Recognition of S-adenosylmethionine decarboxylase by an antibody Fv

The target is a bacterial S-adenosylmethionine decarboxylase, an enzyme of polyamine biosynthesis.

Target sequence: MKSRHKLKNTYGYELILDLHGCDVLTFNRDSLKAFFKELCAEIKMTRCDLHFWDDVGVDPEEQQTSPHTKGTSAVQFILTSTIVIHTLDLLGAVYINIFSCKEYDKDKAEELTKAWFKAKECRSHFIERI

Starting Fv: VH: QVQLQESGPGLVKPSETLSLTCTVSGFSLSDYMWHWVRQAPGKGLEWLGVIINSGLTYYNTPFTSRLTISVDTSKNQFSLKLSSVTAADTAVYYCARHENIYNTHWGQGTLVTVSS VL: EIVLTQSPDFQSVTPKEKVTITCRASQSVSSYLHWYQQKPDQSPKLLIKHATKLESGIPSRFSGSGSGTDFTLTINSLEAEDAATYYCQQFIQYEWTFGQGTKLEIK

Predicted starting complex, target first:
């Protein structure tokens, strides 16, 4: 066991961001692919599989219609854990979890994320996972 | 059936505050987006702002310094206050509920005249 | 701010003719666009929702098409009761904007 990790007994960290007043033009698969590429480069994370959940190719009767569910969701697996995002069109909101067992610069992650989605407001929490 | 009804004074003096209430019947205020829209005589529709059930508000840019939208869940009402009114604020005021991508419900509108 | 520009501003039409009204958005609104009809002293009445879906109770002579930035409202065989002002409205986010309106009159 590495001695410095013994002091904190921490598996890893998770940054939780609630973004409001965002630009809906950034709420799509191509934008999210590019976002994960830039974010992972900035915080030095290795990207693995990327999976989307949205209404692309979904029959109209089965699509989401509510402000609380209509949007683009994605999971970006990274070598050291996961990044999960939900964009909500009508609310102009983004909810993202950046979880990694590898330490990362949360301030850079927050700054990039706010800039990418052009958020007017951001609420953040940074928590330890044990 | 969802019904929305605007109420308030029909005449407001210049420089005073225009205050309107939208009473909602048939549904609670939860999980919806609540808008105010106005229409000056002979003119088009102008969006004023919205309150989301979480309490977040967004106002059209010209109104950000004068407009307040609030909600009173105990009375199933949401309200509009527009301060420092002038004759240019004379209009029919509508409240509207934005339920989802398909459904928007409008009130009947109430005329507010700003005159000395 | 997303600006919606309607064409024409005004049109005088003969009954039974086909009428086409366009709405152009200054940036993409996907399919988050409604069409309304408004008669004097009435609130706006929803005609076409989410760009293409006919509202319940609206006659089938009304139809909507388009996505992105260019949208069209069509009245296939105009009736006298269709004399009104028509508005497009975008709702892609929490902000709404409306087109300036198109007034239809009967010749």
């Amino acid at each position: 066991m590495k001695s410095r990790h013994k002091l904190k007994n921490t598996y890893g960290y998770e940054l939780i961001l609630d973004l409001h007043g965002c630009d809906v033009l950034t709420f799509n698969r191509d934008s999210l692919k590019a976002f994960f590429k830039e974010l992972c480069a900035e915080i030095k994370m290795t990207r693995c599989d990327l999976h989307f959940w949205d209404d692309v190719g979904v029959d109209p009767e089965e699509q989401q219609t509510s402000p609380h569910t209509k949007g683009t969701s994605a999971v970006q697996f990274i070598l050291t854990s996961t990044i999960v995002i939900h964009t909500l069109d009508l609310l102009g909101a983004v909810y993202i979890n950046i979880f990694s067992c590898k330490e990362y610069d949360k301030d850079k992650a927050e700054e990039l994320t706010k800039a990418w989605f052009k958020a007017k407001e951001c609420r953040s929490h940074f928590i330890e996972r044990i | 059936q969802v019904q929305l009804q605007e109420s308030g004074p029909g005449l407001v003096k210049p420089s005073e505050t225009l205050s309107l209430t939208c009473t909602v019947s048939g549904f609670s205020l939860s999980d919806y987006m609540w808008h105010w829209v106005r229409q000056a005589p002979g003119k088009g529709l102008e969006w004023l702002g919205v309150i989301i059930n979480s309490g977040l508000t967004y106002y059209n840019t010209p109104f950000t310094s004068r407009l307040t939208i609030s909600v009173d869940t105990s009375k199933n009402q949401f309200s509009l206050k527009l301060s420092s009114v002038t004759a240019a604020d004379t209009a029919v005021y509508y409240c509207a509920r934005h339920e989802n991508i398909y459904n928007t419900h409008w009130g009947q509108g109430t005329l507010v005249t700003v005159s000395s | 701010e997303i600006v919606l520009t309607q064409s024409p501003d005004f049109q005088s039409v003969t009954p039974k003719e086909k009428v086409t009204i366009t709405c152009r958005a200054s940036q993409s609104v996907s399919s988050y666009l409604h069409w309304y009809q408004q008669k004097p002293d009435q609130s706006p009445k929803l005609l076409i929702k989410h760009a293409t879906k006919l509202e319940s109770g609206i006659p089938s002579r009304f139809s909507g098409s388009g996505s992105g930035t260019d949208f069209t409202l069509t009245i296939n065989s105009l009736e006298a009761e269709d004399a009104a002002t028509y508005y497009c409205q975008q709702f892609i986010q929490y902000e709404w904007t409306f087109g300036q309106g198109t007034k239809l009159e009967i010749k």

The site centers on a helical stretch of the target comprising Asp89, Leu90 and Leu91, flanked by the segments His20 to Phe27 and Gln64 to Lys70. Numbering is sequential along each chain, and residues without a heavy-chain or light-chain label belong to the target. All structures and binding effects described here are inferred by computation, not observed.

At the start, Leu90 is surrounded by heavy-chain Met33, His98 and Ile101 and light-chain Tyr32 and Phe91. Each step modifies the template, meaning the best design so far, and is judged against it.

The first step, light-chain Y32F, is predicted to diminish binding greatly. In the template, this CDR-L1 tyrosine lies against Asp89 and Leu90 and hydrogen-bonds to Asp89. The variant cannot be placed reliably on the target, but since phenylalanine lacks only the hydroxyl, the missing hydrogen bond is the likely cause.

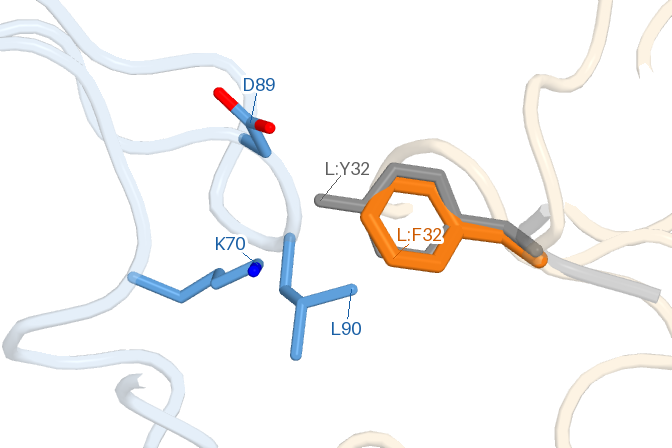
Light-chain Y32F, with the old side chain in gray, the new one in orange, and target Lys70, Asp89 and Leu90 in blue. Each close-up shows one of several predicted models, with close polar atoms joined by dashes; some don't hold up in repeat predictions, and the text doesn't count them.

Light-chain I92L/Y94L, in CDR-L3, is strongly disfavored by the calculation. The original isoleucine rests on Val24, while the tyrosine covers Gly21 and Gly92 and forms a main-chain hydrogen bond with Leu90. Leucines may fit these surfaces less well, but no dependable pose emerges and the two effects cannot be separated.

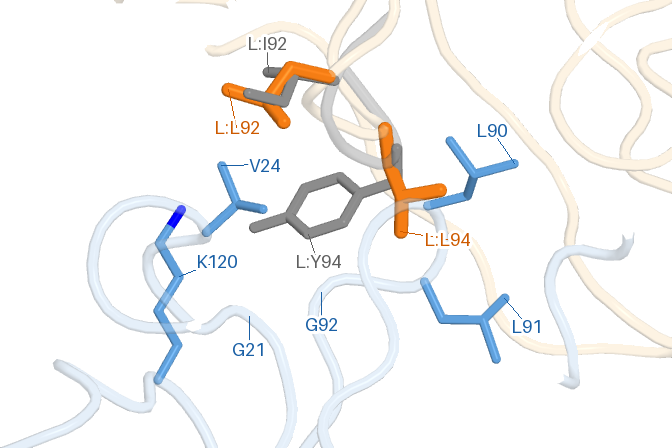
Light-chain I92L/Y94L laid onto the template's pose, near target Gly21, Val24, Leu90 and Gly92.

With light-chain Y94D, predicted affinity decreases sharply, and the binding geometry becomes uncertain. Glycines leave their backbone exposed for a broad side chain to cover. Aspartate is probably too short to replace the ring over Gly21 and Gly92, and its charge is costly to bury.

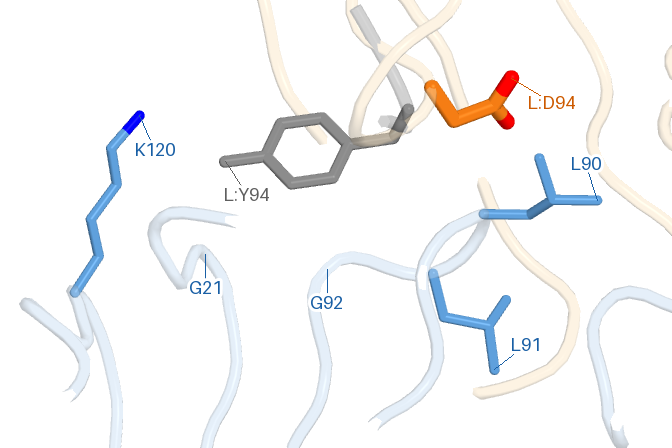
Light-chain Y94D beside target Gly21, Leu90 and Gly92.

Heavy-chain I101R is predicted to destabilize the complex severely. The CDR-H3 isoleucine touches both Thr65 and Leu90, and its backbone hydrogen-bonds to that of Thr65. The variant has no trustworthy model, though a long, charged side chain plausibly suits this compact, largely nonpolar contact poorly.

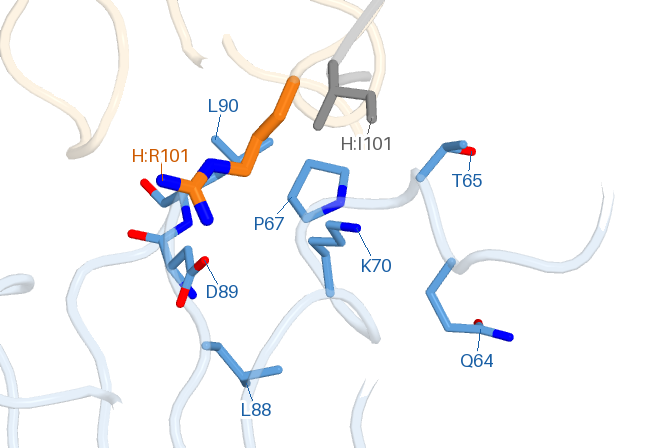
Heavy-chain I101R overlaid on the template's pose, with target Thr65, Lys70 and Leu90.

Heavy-chain H98M, also in CDR-H3, is predicted to improve binding. Both side chains contact Leu90, so the gain seems to lie in the quality of the fit: flexible, nonpolar methionine can conform to a leucine better than a polar imidazole can. The substitution enters the template.

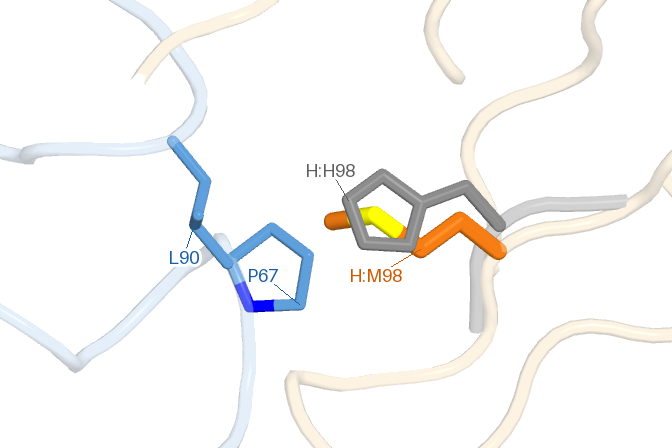
Heavy-chain H98M next to target Pro67 and Leu90.

The calculation strongly disfavors heavy-chain I52V/I101F. The first isoleucine, in CDR-H2, meets Leu91, and the second now reaches Lys70 as well as Thr65 and Leu90. Valine could leave a gap and phenylalanine could crowd its neighbors, but without a credible pose either explanation is conjecture.

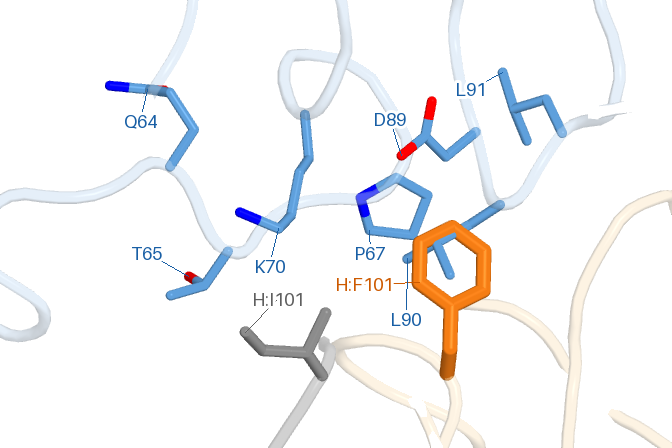
Heavy-chain I101F superimposed on the template's pose, among target Thr65, Lys70 and Leu90.

Heavy-chain M33R/N53S is predicted to impair binding greatly. In the template, the CDR-H1 methionine spans Pro67, Leu90 and Leu91, and the CDR-H2 asparagine hydrogen-bonds to His68. The variant's placement is unresolved. A charge on the hydrophobic patch, a serine too short for His68, or both may be responsible.

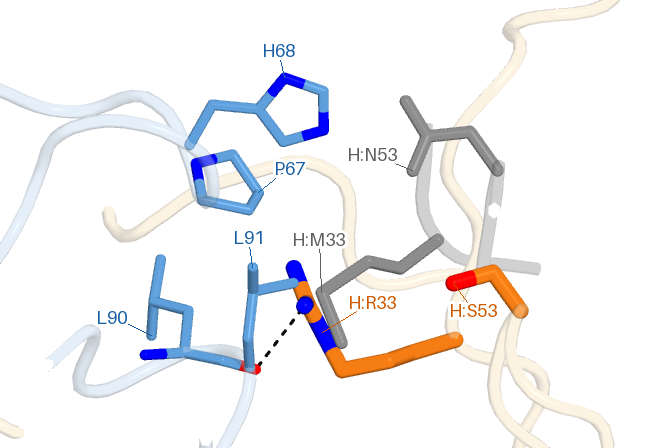
Heavy-chain M33R/N53S with target Pro67, His68, Leu90 and Leu91.

For heavy-chain I52L combined with light-chain Y94L, predicted affinity decreases. The heavy-chain leucine fails to keep the Leu91 contact. The light-chain leucine only grazes Leu90 and Leu91, giving up the glycine packing and the main-chain hydrogen bond. Heavy-chain Ile101 and light-chain Tyr32 also lose Lys70, and the overall loosening suggests that hydrophobicity cannot stand in for shape.

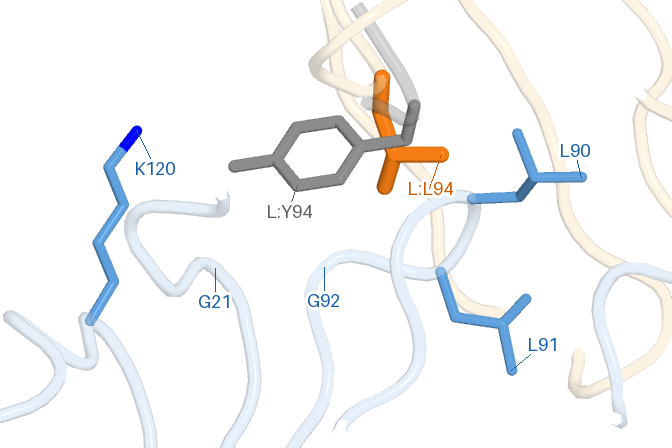
Light-chain Y94L near target Gly21, Leu90, Leu91 and Gly92.

Light-chain Y94R leaves predicted affinity essentially unchanged. Arginine keeps the main-chain bond to Leu90 and exchanges the glycine packing for a salt bridge with Glu121. The trade appears to be even, and the template retains tyrosine.

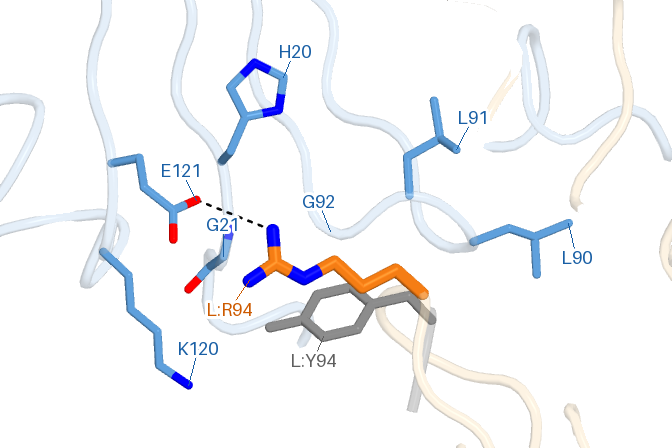
Light-chain Y94R with target Gly21, Leu90, Lys120 and Glu121.

Heavy-chain N100D is neither favored nor disfavored by the calculation. Asparagine and aspartate have nearly the same shape, and both lean on Thr65 from CDR-H3, so the added charge seems to matter little. The substitution is not carried forward.

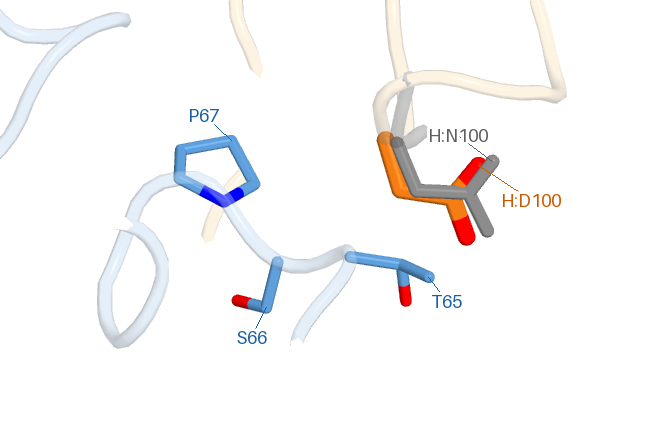
Heavy-chain N100D alongside target Thr65, Ser66 and Pro67.

Heavy-chain M33F is predicted to diminish binding. Phenylalanine touches Pro67, Leu90 and Leu91 just as methionine does, so the contacts do not explain the loss. A rigid ring may simply follow this uneven surface less closely.

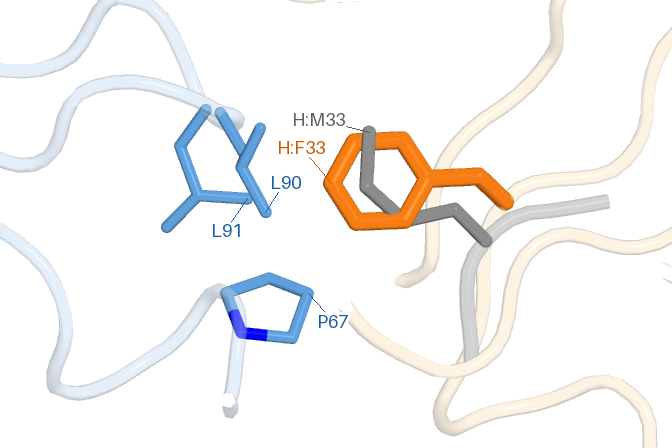
Heavy-chain M33F facing target Pro67, Leu90 and Leu91.

Heavy-chain N53F together with light-chain S30R is predicted to boost binding. Phenylalanine replaces the hydrogen bond to His68 with packing against His68 and Leu91. In CDR-L1, where serine has no lasting contact, arginine reaches far enough to form a salt bridge with Asp89 and a hydrogen bond to the Phe27 backbone. These additions apparently outweigh the lost contacts of heavy-chain Met33 with Leu90 and light-chain Tyr94 with Gly92. Both substitutions join the template, their separate contributions unknown.

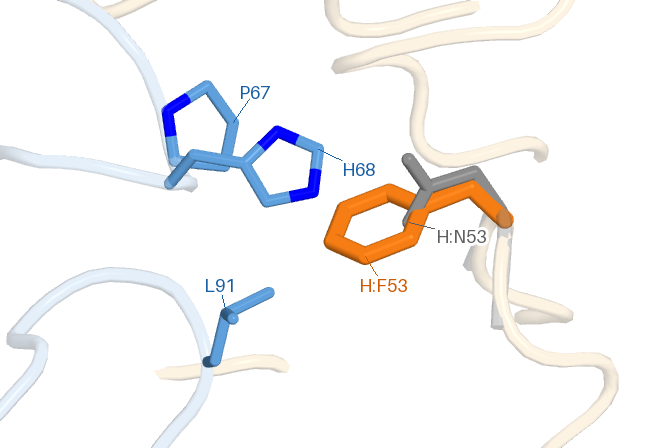
Heavy-chain N53F beside target Pro67, His68 and Leu91.

Light-chain Q93S, in CDR-L3, is predicted to stabilize the complex. Glutamine hydrogen-bonds to the Cys22 backbone, whereas serine bonds to the backbone of Asp89 and Gly92 while preserving the Val24 contact. Heavy-chain Met33 regains Leu90, and heavy-chain Tyr58 settles against Gly21 and hydrogen-bonds to its backbone. The smaller residue may let the whole Fv seat more closely, and it is carried forward.

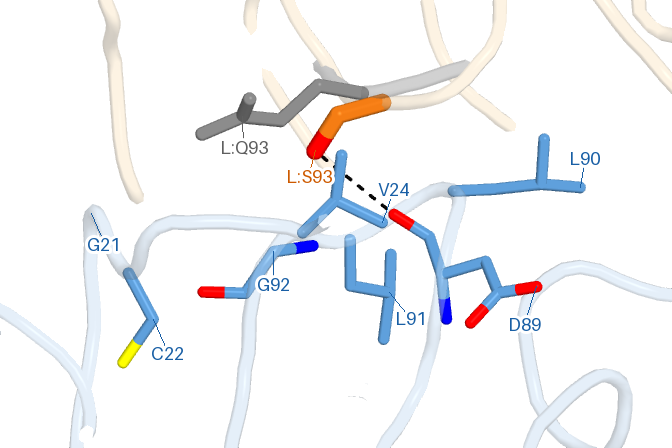
Light-chain Q93S among target Cys22, Val24, Asp89 and Gly92.

Pairing heavy-chain L56D with light-chain Y94N causes a large decrease in predicted affinity. The CDR-H2 leucine lies against His20, which aspartate scarcely reaches. Asparagine keeps the main-chain bond to Leu90 and adds packing and a hydrogen bond at Leu91, but leaves both glycines uncovered. Light-chain Arg30 gains a bond to the Val24 backbone, while heavy-chain Met33 loses Leu90 and heavy-chain Tyr58 loses Gly21. The new polar contacts seem not to repay the lost packing, though neither substitution can be blamed alone.

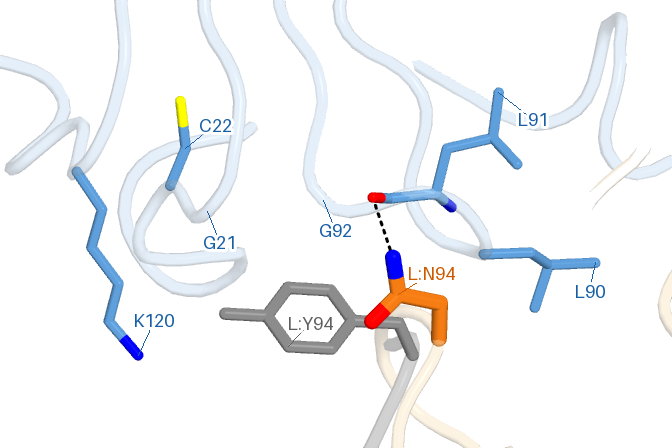
Light-chain Y94N with target Gly21, Leu90, Leu91 and Gly92.

Light-chain I92L/Y94R is disfavored by the calculation. Leucine still meets Val24 and arginine keeps the bond to Leu90, but the arginine now sits near the like-charged Lys120, with no bridge to Glu121. Heavy-chain Tyr58 parts from Gly21, and light-chain Ser93 from Val24. Because Y94R alone is neutral on an earlier template, the penalty could stem from the leucine or from the arginine's altered surroundings.

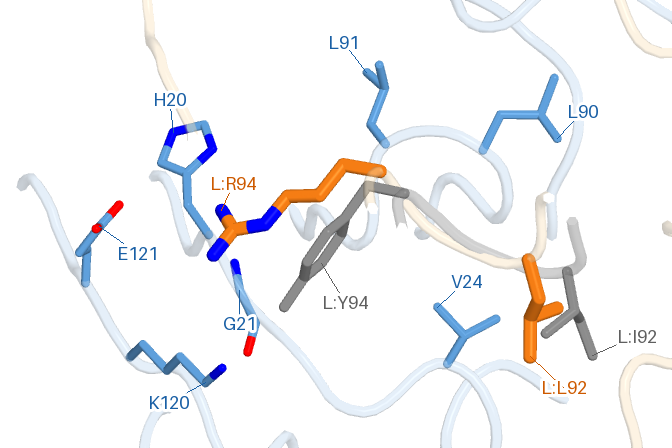
Light-chain I92L/Y94R near target Val24, Leu90, Lys120 and Glu121.

Heavy-chain N100L with light-chain I92Y is predicted to impair binding severely. The original residues contact Thr65 and Val24, respectively, and the variant adopts no convincing pose. Tyrosine may be too bulky beside Val24, or leucine ill suited to the polar Thr65 loop; this step cannot distinguish the two.

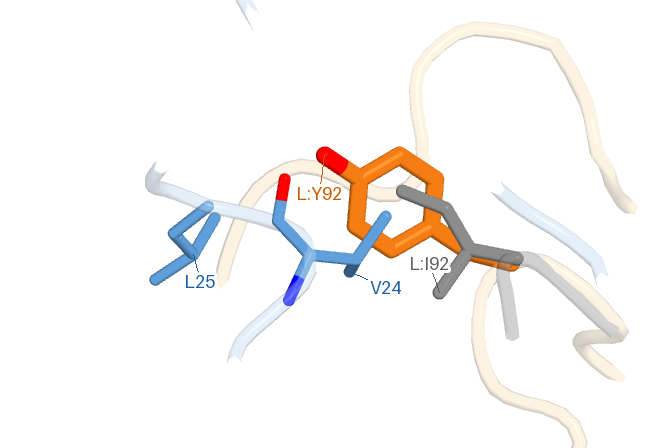
Light-chain I92Y laid onto the template's pose, beside target Val24 and Leu25.

Light-chain F91L is predicted to destabilize the complex. The CDR-L3 phenylalanine presses against Leu90, which the smaller leucine only brushes. Heavy-chain Ile101 also loses Lys70, and light-chain Tyr32 its packing against Asp89, suggesting that the ring helps support neighboring contacts.

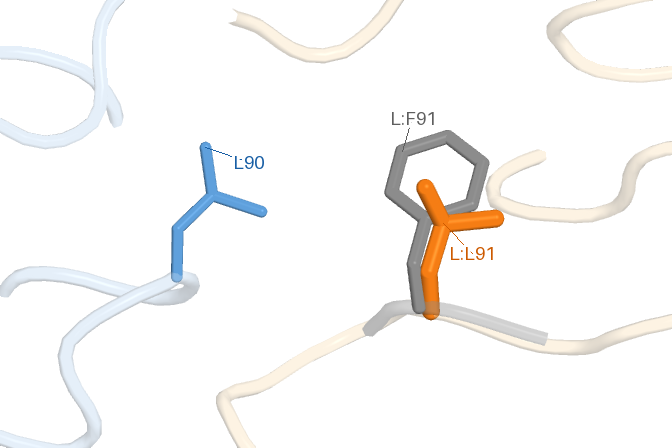
Light-chain F91L next to target Leu90.

The best design overall carries heavy-chain N53F/H98M and light-chain S30R/Q93S. It is strongly favored over the starting Fv by the calculation, and its interface is modelled with confidence.

Final Fv: VH: QVQLQESGPGLVKPSETLSLTCTVSGFSLSDYMWHWVRQAPGKGLEWLGVIIFSGLTYYNTPFTSRLTISVDTSKNQFSLKLSSVTAADTAVYYCARMENIYNTHWGQGTLVTVSS VL: EIVLTQSPDFQSVTPKEKVTITCRASQSVRSYLHWYQQKPDQSPKLLIKHATKLESGIPSRFSGSGSGTDFTLTINSLEAEDAATYYCQQFISYEWTFGQGTKLEIK

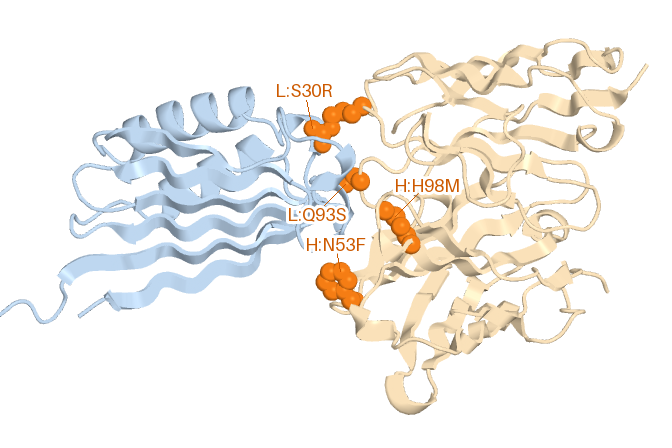
The final complex, with the target in pale blue, the Fv in pale orange, and side chains that differ from the start as orange spheres.

The predictions favor a closely fitted nonpolar enclosure for Leu90, Leu91 and Pro67. It is built from flexible methionines at heavy-chain positions 33 and 98, isoleucines at heavy-chain 52 and 101, and an aromatic ring at light-chain 91. At its edge, Asp89 takes a hydrogen bond from light-chain Tyr32, and a small hydroxyl-bearing residue at light-chain 93 engages the target backbone. Light-chain Arg30, bridging to Asp89, and heavy-chain Phe53, against His68 and Leu91, are favored as a pair. Main-chain hydrogen bonds tie heavy-chain 101 to Thr65 and light-chain 94 to Leu90. The latter position appears to need a large side chain, with tyrosine the safest choice and arginine its equal only where it pairs with Glu121.

The same predictions argue against putting charge into the nonpolar enclosure, removing the hydroxyl at light-chain 32, placing phenylalanine at heavy-chain 33, or shortening the side chains at light-chain 91 and 94.